Our starting design is a 121-residue nanobody set against a DRBM domain-containing protein from a bony vertebrate.

The target sequence: MNPISRLAQIQQAKKEKEPEYLLLSERGMPRRREFIMQVKVCGEVATGTGPNKKVAKRNAAEAMLLQLGYKASTCPQSPTEVITHYNPSLKYITPL

The starting nanobody: QVQLQESGGGLVQAGGSLRLSCTYSGQDSRMIGIGWFRQAPGKERETVATIYRAKNGIQYADAVKGRFTISRDNAKDTVYLEMNSLKPEDTAVYYCASLGVEYHRVRVDNWGQGTQVTVSS

Modelled complex:
Amino acid sequence: MNPISRLAQIQQAKKEKEPEYLLLSERGMPRRREFIMQVKVCGEVATGTGPNKKVAKRNAAEAMLLQLGYKASTCPQSPTEVITHYNPSLKYITPL
Amino acid sequence: QVQLQESGGGLVQAGGSLRLSCTYSGQDSRMIGIGWFRQAPGKERETVATIYRAKNGIQYADAVKGRFTISRDNAKDTVYLEMNSLKPEDTAVYYCASLGVEYHRVRVDNWGQGTQVTVSS
């Protein structure tokens, strides 16, 4: 199953909000376009890059699936183990 | 490398308005947008609003939706944050920053110096 469909199915099965996609950037020469897509799920964000919107979206969904797998769970509703309890760089932005 | 400079901060009464400006210079082919952030004393720096290269690539923190507006003037290499209906809890140092991507996440590549916004009751 492709990552976009799998991520949507996971969210539907858990009765959570559908994944939200946003195009962040489109640039480059006509032959070498670069698209960057963001996906947001349960306060988590991930990006994907590709030569067109569809590939960028698929790559963003795949990155999110990997990220959620390391989190072990869905949106927190009670105290849970903090998997990424600190990020020393603080250079990554808080998801909006 | 991109350099950023904020201006427009100051003291304002609750309910008032301010417009912050962020002028950027230099080039970075990896820059995908500009963000406004704020940090109140004793708190973590938080994202306020972002504007990305893509059309409709604007996002706001829930706490500022409907009150703040981010915009860009490409002729002046400037991004603005128009802040209306200001509240004392908006008091913070406001930073602009250039945004890039690293390993499937948006990151800050360069920070401005910051500008103080103080909202009195």

Every structure and outcome here is computed, not measured. Numbering runs sequentially along each chain, following no antibody scheme.

How does the nanobody sit? In CDR2, Arg53 and Ala54 form backbone hydrogen bonds with Leu24 on a target strand, while Tyr52 and Ile32 of CDR1 rest against that same leucine. In CDR3, His104 pairs with another strand at target Thr47, and Arg105 through Val108 run along target Lys91, Tyr92 and Ile93. The framework meets target Ile93, Thr94 and Leu96. Each trial makes substitutions in the best nanobody so far, the parent sequence, and is judged against it.

Suppose we need a binder at least as good as the parent sequence. Does valine in place of Arg53, with serine in place of His104, clear that bar? No, it is predicted to fall short. Valine removes a positive charge beside target Arg27, but serine loses histidine's contact with target Ala63 and its side-chain hydrogen bond to the backbone of target Thr47. Those losses may outweigh the relief.

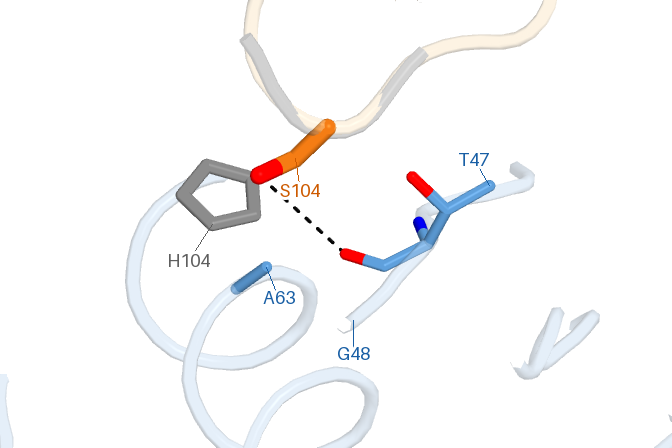
Serine in place of His104 near target Thr47 and Ala63, with the old side chain gray, the new one orange and target residues blue. The close-ups each come from a single predicted structure, whose polar contacts are dashed; the text counts only contacts that most of the models share.

With aspartate in place of Arg30 and alanine in place of Asn56, would you expect a stronger or weaker binder? Weaker, by prediction. Before and after, position 30 in CDR1 only grazes target Arg27, and position 56 in CDR2 only grazes target Leu22. The contacts do not explain the decline.

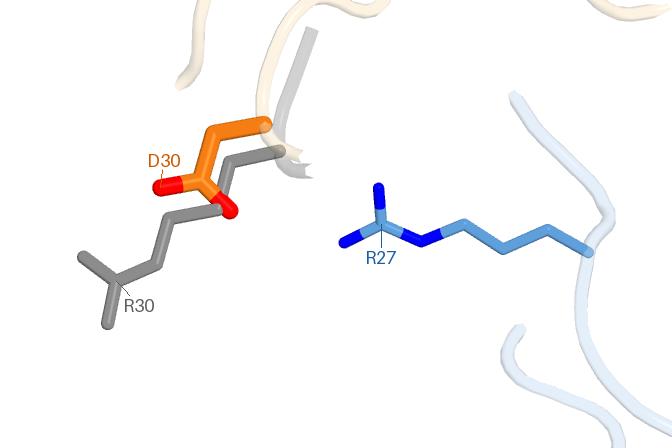
Aspartate in place of Arg30 near target Arg27.

Do phenylalanine in place of Ile32 and leucine in place of Ala54 enhance predicted affinity, reduce it or leave it alone? They reduce it sharply, and no reliable complex emerges. Both original residues fit against target Leu24, so larger side chains may crowd that strand.

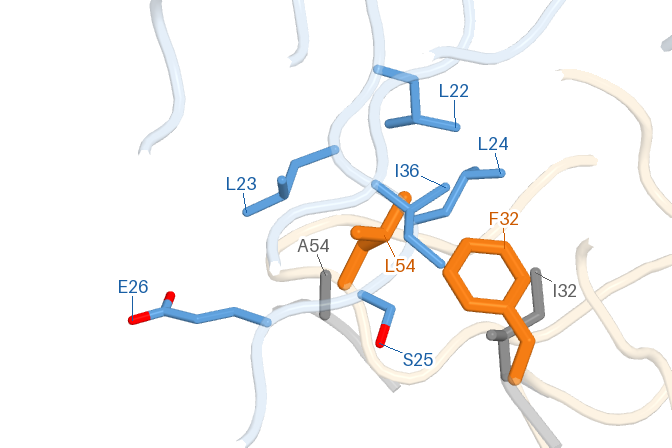
Phenylalanine in place of Ile32 and leucine in place of Ala54, overlaid on the parent's pose near target Leu23, Leu24 and Ser25.

Tighter or looser binding with lysine in place of Tyr52, tyrosine in place of Glu102 and lysine in place of Arg107? Far looser, the prediction says, with no dependable placement. Glu102 only brushes target Tyr92, and position 107 stays positive. The likeliest trouble is trading the aromatic ring on target Leu24 for a charge.

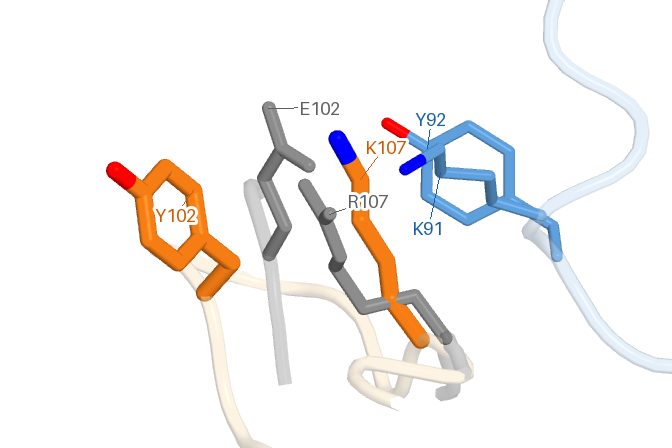
Tyrosine in place of Glu102 and lysine in place of Arg107, overlaid on the parent's pose near target Lys91 and Tyr92.

Does a variant with glutamate in place of Arg53 and asparagine in place of Val101 measure up to the parent sequence? Yes, and it is predicted to surpass it. Where arginine puts a like charge beside target Arg27, glutamate forms a salt bridge and also hydrogen-bonds to target Ser25. In CDR3, asparagine keeps valine's contact with target Ile36 and adds a hydrogen bond to target Thr47. Either could contribute, and both enter the parent sequence.

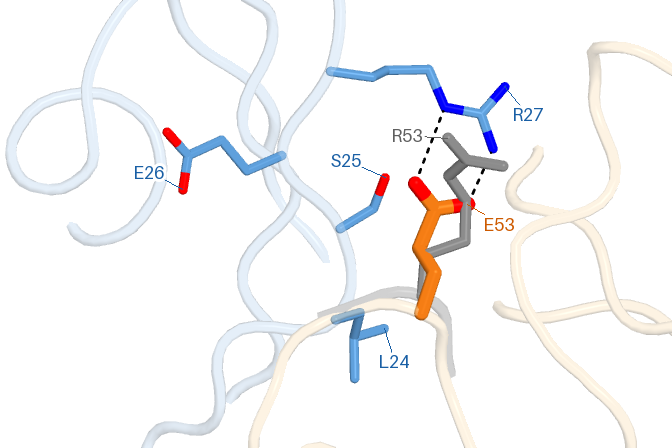
Glutamate in place of Arg53 near target Leu24, Ser25 and Arg27.

Would serine in place of Gly100, valine in place of Asn101 and glycine in place of His104 make a stronger or weaker binder? A weaker one, as modelled. Position 100 has no lasting target contact either way. Valine gives up the hydrogen bond to target Thr47, and glycine keeps the backbone pairing there but cannot reach target Ala63. Together they probably loosen CDR3's hold.

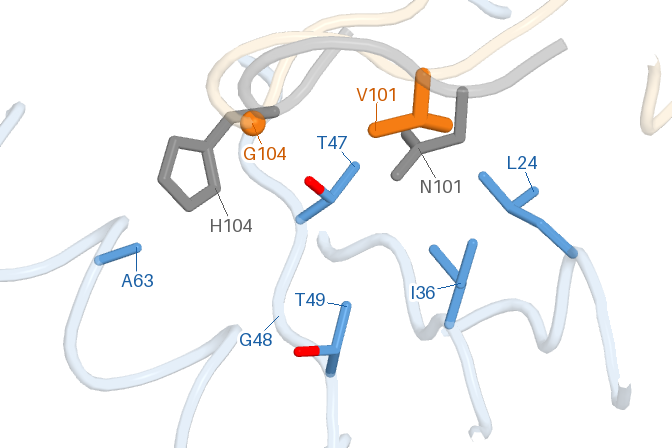
Valine in place of Asn101 and glycine in place of His104 near target Ile36, Thr47 and Ala63.

How would you classify aspartate in place of Met31, tyrosine in place of Arg105 and glutamate in place of Val108: enhancing, reducing or neutral? Strongly affinity-reducing in the prediction, which leaves the binder's position uncertain. In the parent sequence, Met31's backbone bonds to target Arg27, Arg105 leans on target Tyr92, and Val108 skims target Lys91 and Ile93. Three shifts toward negative charge arrive together, and we cannot single one out.

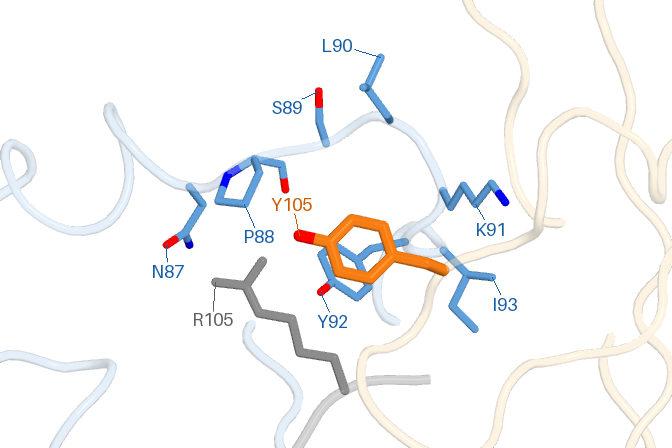
Tyrosine in place of Arg105, overlaid on the parent's pose near target Lys91, Tyr92 and Ile93.

Is binding tighter or looser with phenylalanine in place of Gly57 and methionine in place of Asn101? Much looser by computation, with no trustworthy arrangement. Gly57 in CDR2 lies near target Leu22 and Leu23, where a ring may not fit, and methionine is ill suited to replace asparagine's hydrogen bond to target Thr47.

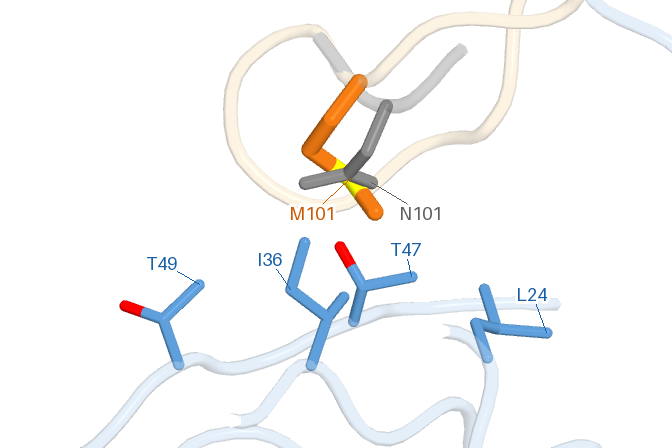
Methionine in place of Asn101 near target Ile36 and Thr47.

Can asparagine in place of Ala54, with tyrosine in place of Arg105, at least match the parent sequence? No, its predicted binding falls short. Asparagine adds a hydrogen bond to the backbone of target Leu23, but position 105 stops resting on target Tyr92, and binder Ile32 loses its packing against target Leu24. The new bond apparently does not repay those losses.

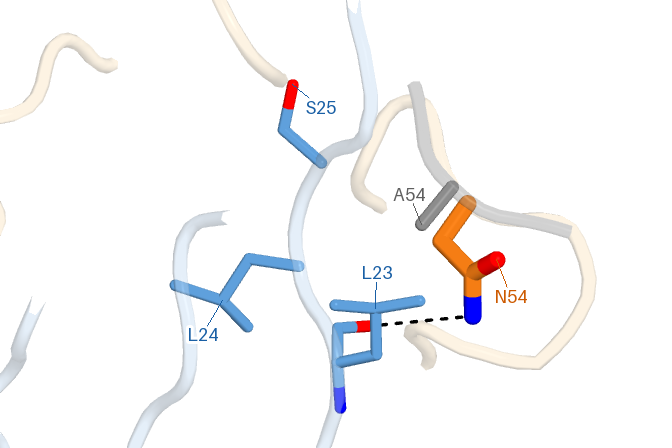
Asparagine in place of Ala54 near target Leu23, Leu24 and Ser25.

Stronger or weaker, with phenylalanine in place of Tyr52, arginine in place of Glu102 and valine in place of His104? Neither; predicted binding is comparable, and the parent sequence stays. Phenylalanine still covers target Leu24, suggesting the hydroxyl is dispensable. Valine preserves both the backbone pairing with target Thr47 and the contact with target Ala63, while arginine finds no steady partner.

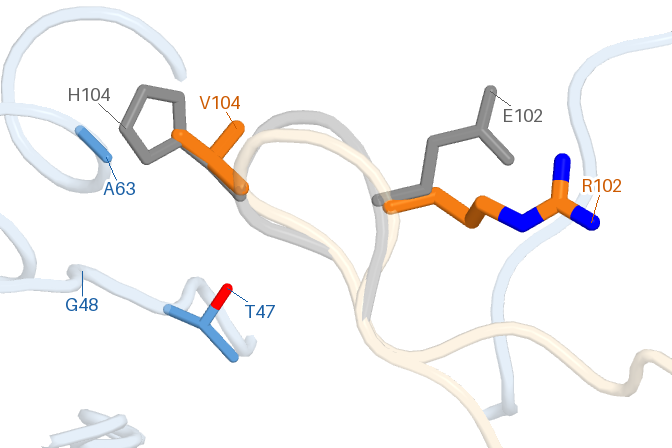
Arginine in place of Glu102 and valine in place of His104, shown with target Thr47 and Ala63.

Are methionine in place of Leu99, arginine in place of Asn101 and asparagine in place of Val106 enhancing, reducing or neutral? Together they reduce predicted affinity. Arginine gains a salt bridge to target Glu34, but approaches the positive target Arg27 and forfeits the bond to target Thr47. Position 106 swaps its backbone pairing with target Ile93 for a side-chain bond, and position 99 loses a faint touch there. Repulsion and lost bonds plausibly outweigh the gains.

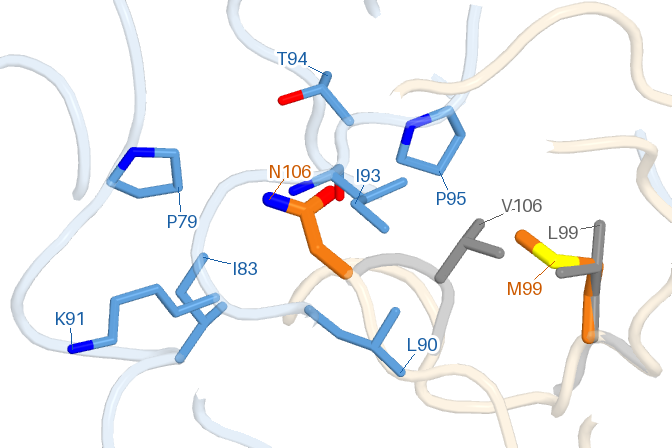
Methionine in place of Leu99 and asparagine in place of Val106 near target Ile93 and Pro95, with the parent overlaid on the new pose.

Tighter or looser after methionine in place of Tyr52 and arginine in place of Glu53? Far looser, as computed, and without a credible complex. The pair removes the ring from target Leu24 and turns the salt-bridge partner of target Arg27 back into a like charge. Both may hurt.

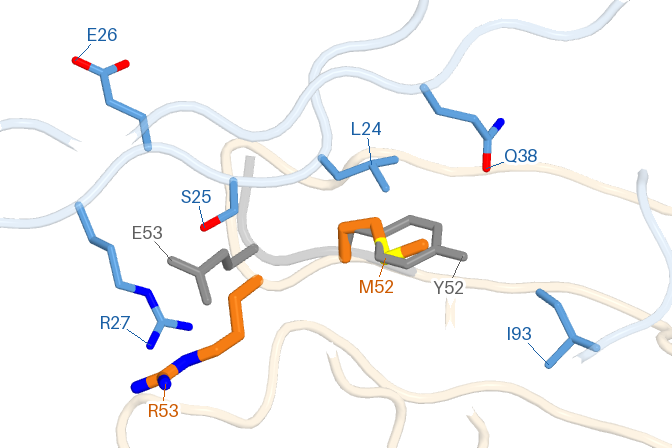
Methionine in place of Tyr52 and arginine in place of Glu53, overlaid on the parent's pose near target Leu24 and Arg27.

Does tryptophan in place of Ile32, with isoleucine in place of Tyr52, meet the standard of the parent sequence? No, it is predicted to miss by a wide margin and cannot be placed reliably. Both newcomers are hydrophobic, so the packing around target Leu24 seems to depend on shape as well as greasiness.

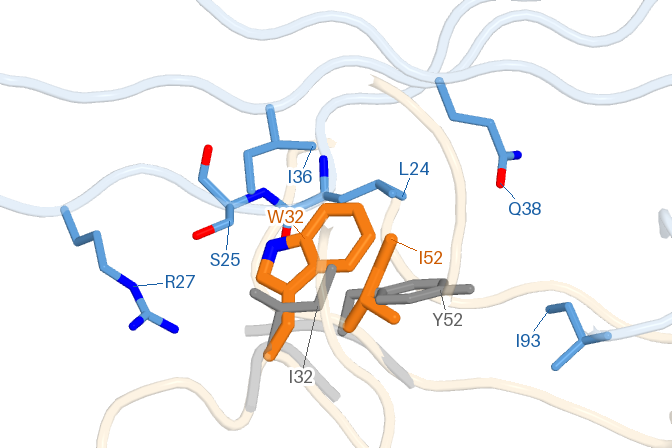
Tryptophan in place of Ile32 and isoleucine in place of Tyr52, overlaid on the parent's pose near target Leu24, Ser25 and Ile36.

Given tyrosine in place of both Glu53 and Arg107, would you call the binder stronger or weaker? Weaker, according to the prediction. Tyr53 lies against target Arg27 but has neither the salt bridge nor the hydrogen bond to target Ser25. Tyr107 keeps target Tyr92 and exchanges target Lys91 for Leu90. The lost polar contacts are the likelier cause.

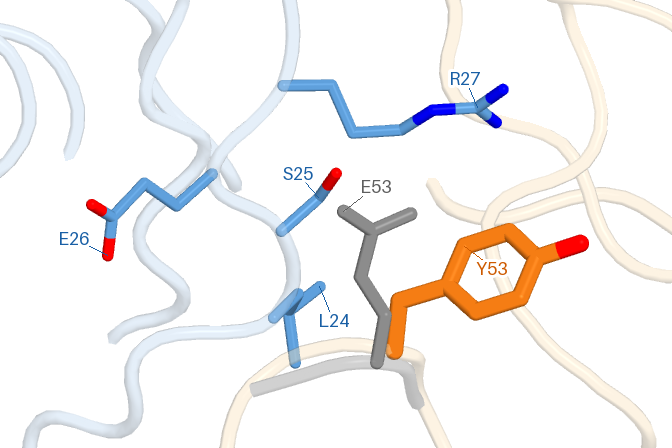
Tyrosine in place of Glu53 near target Ser25 and Arg27.

Where do leucine in place of Gln59 and serine in place of Gly100 belong: enhancing, reducing or neutral? They enhance predicted affinity, and both join the parent sequence. Leucine, in CDR2, drops a hydrogen bond to target Gln38 but stays against target Leu22 and Leu96, neighbors that should suit a nonpolar side chain. Binder Ile32 also gains contact with target Ile36. Serine has no steady target contact, though it could influence the loop's shape.

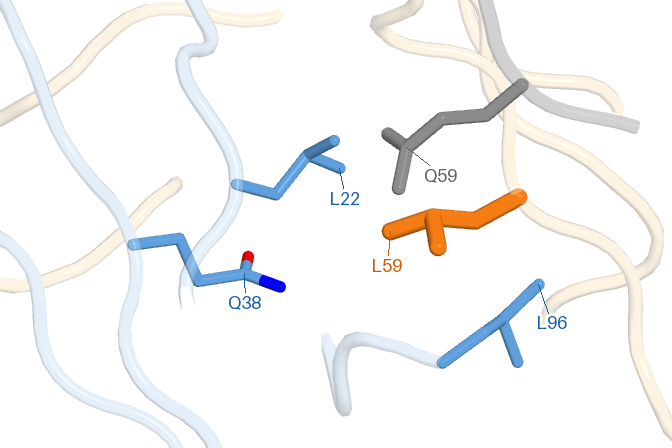
Leucine in place of Gln59 near target Leu22, Gln38 and Leu96.

Do serine in place of His104 and glutamine in place of Val106 tighten or loosen binding? Neither, really, in the prediction, so the parent sequence stands. Serine again loses target Ala63. Glutamine gives up backbone pairing with target Ile93, but bonds to target Gln38 and reaches target Thr47 and Pro95. Gains and losses seem to cancel.

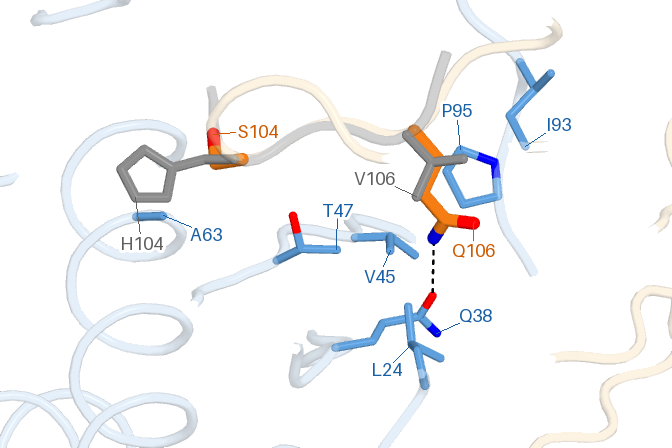
Serine in place of His104 and glutamine in place of Val106 near target Gln38, Thr47, Ala63 and Ile93.

Is a variant with serine in place of Tyr52 and tyrosine in place of Gly57 at least as good as the parent sequence? No, it is predicted to fall far short, with no convincing fit. Serine probably leaves target Leu24 poorly covered, while tyrosine may crowd target Leu22 and Leu23.

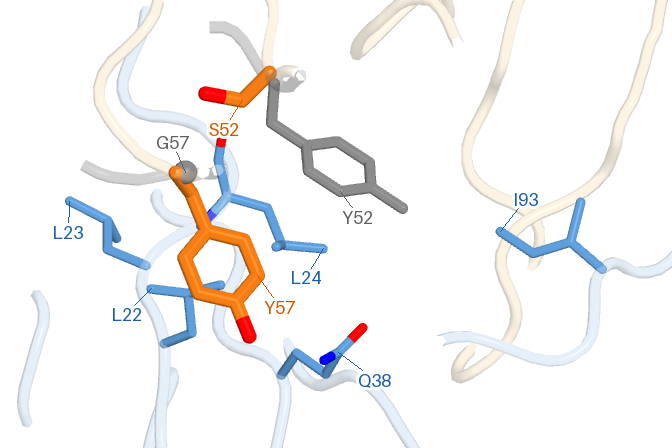
Serine in place of Tyr52 and tyrosine in place of Gly57, overlaid on the parent's pose near target Leu22, Leu23 and Leu24.

Would aspartate in place of Arg30, phenylalanine in place of Tyr52 and asparagine in place of His104 strengthen or weaken binding? They are predicted to weaken it. The contacts explain little: phenylalanine keeps target Leu24, and asparagine keeps histidine's hydrogen bonds, losing only its packing against target Thr47. Asp30 has now appeared in two declines, which makes it a suspect, though it is never tested alone.

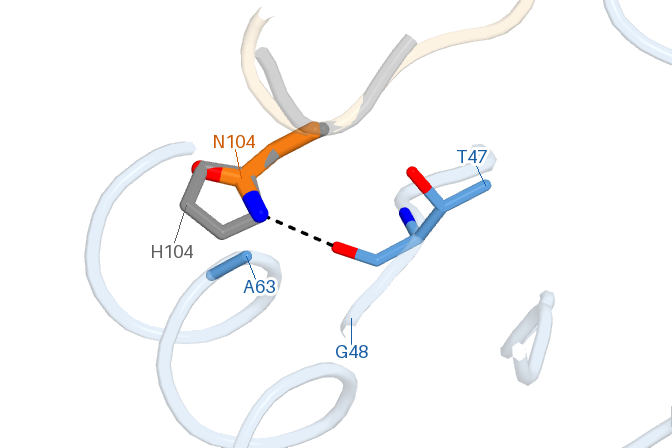
Asparagine in place of His104 near target Thr47 and Ala63.

Enhancing, reducing or neutral: alanine in place of Gly57, tyrosine in place of Glu102 and proline in place of Val108? Enhancing for predicted affinity, and all three are kept. Alanine lightly touches target Leu22, Leu23 and Leu24, while neither tyrosine nor proline holds a steady contact. CDR3 actually loses its backbone pairing with target Lys91 and Ile93 and some nearby packing, as framework Trp111 settles against target Ile93. Proline may stiffen the loop helpfully, but the contacts leave the gain largely unexplained.

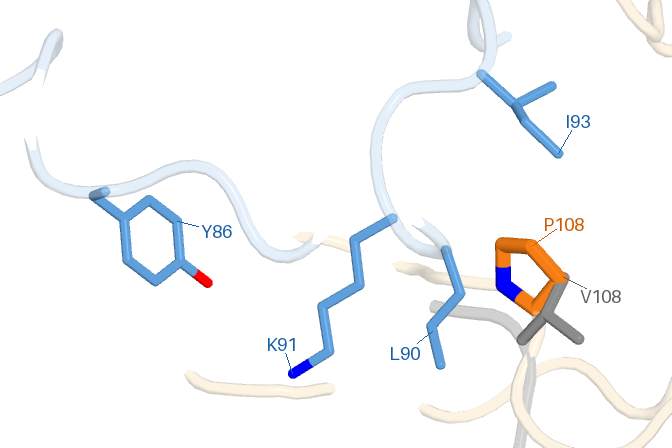
Proline in place of Val108 near target Leu90, Lys91 and Ile93.

That variant is the best overall, with a confidently modelled interface and far better predicted binding than the start. It carries Glu53, Ala57, Leu59, Ser100, Asn101, Tyr102 and Pro108.

Its sequence: QVQLQESGGGLVQAGGSLRLSCTYSGQDSRMIGIGWFRQAPGKERETVATIYEAKNAILYADAVKGRFTISRDNAKDTVYLEMNSLKPEDTAVYYCASLSNYYHRVRPDNWGQGTQVTVSS

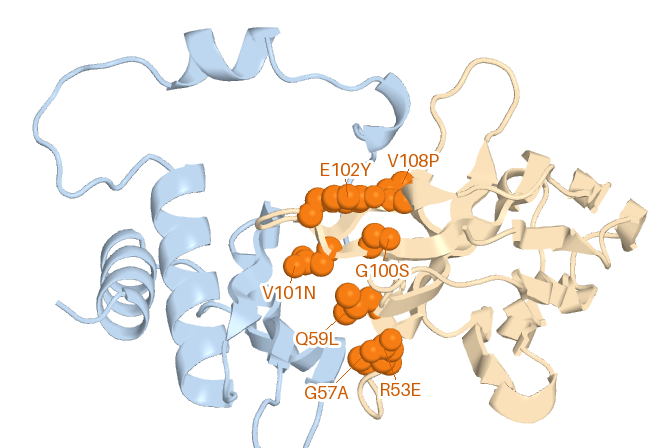
The whole final complex, with the target pale blue, the binder pale orange and side chains that differ from the start as orange spheres.

So what does this target want from a binder? Since substitutions always come in groups, each preference is an inference. Around target Leu24, the predictions favor a close fit: isoleucine at binder position 32, an aromatic ring at 52, and small residues at 54 and 57. They favor glutamate at 53, facing target Ser25 and Arg27, and leucine at 59, against target Leu22 and Leu96. At target Thr47 they favor a compact hydrogen-bonding asparagine at 101, and a residue at 104, such as histidine or valine, that pairs through its backbone while reaching target Ala63. Framework Phe37, Arg45 and Trp111 cover target Ile93, where CDR3's own contacts appear negotiable.

The predictions argue against bulky rings at binder positions 32 and 57, losing the ring at 52, and positive charge at 53 or 101 near target Arg27. More tentatively, they also disfavor aspartate at 30 and tyrosine at 105.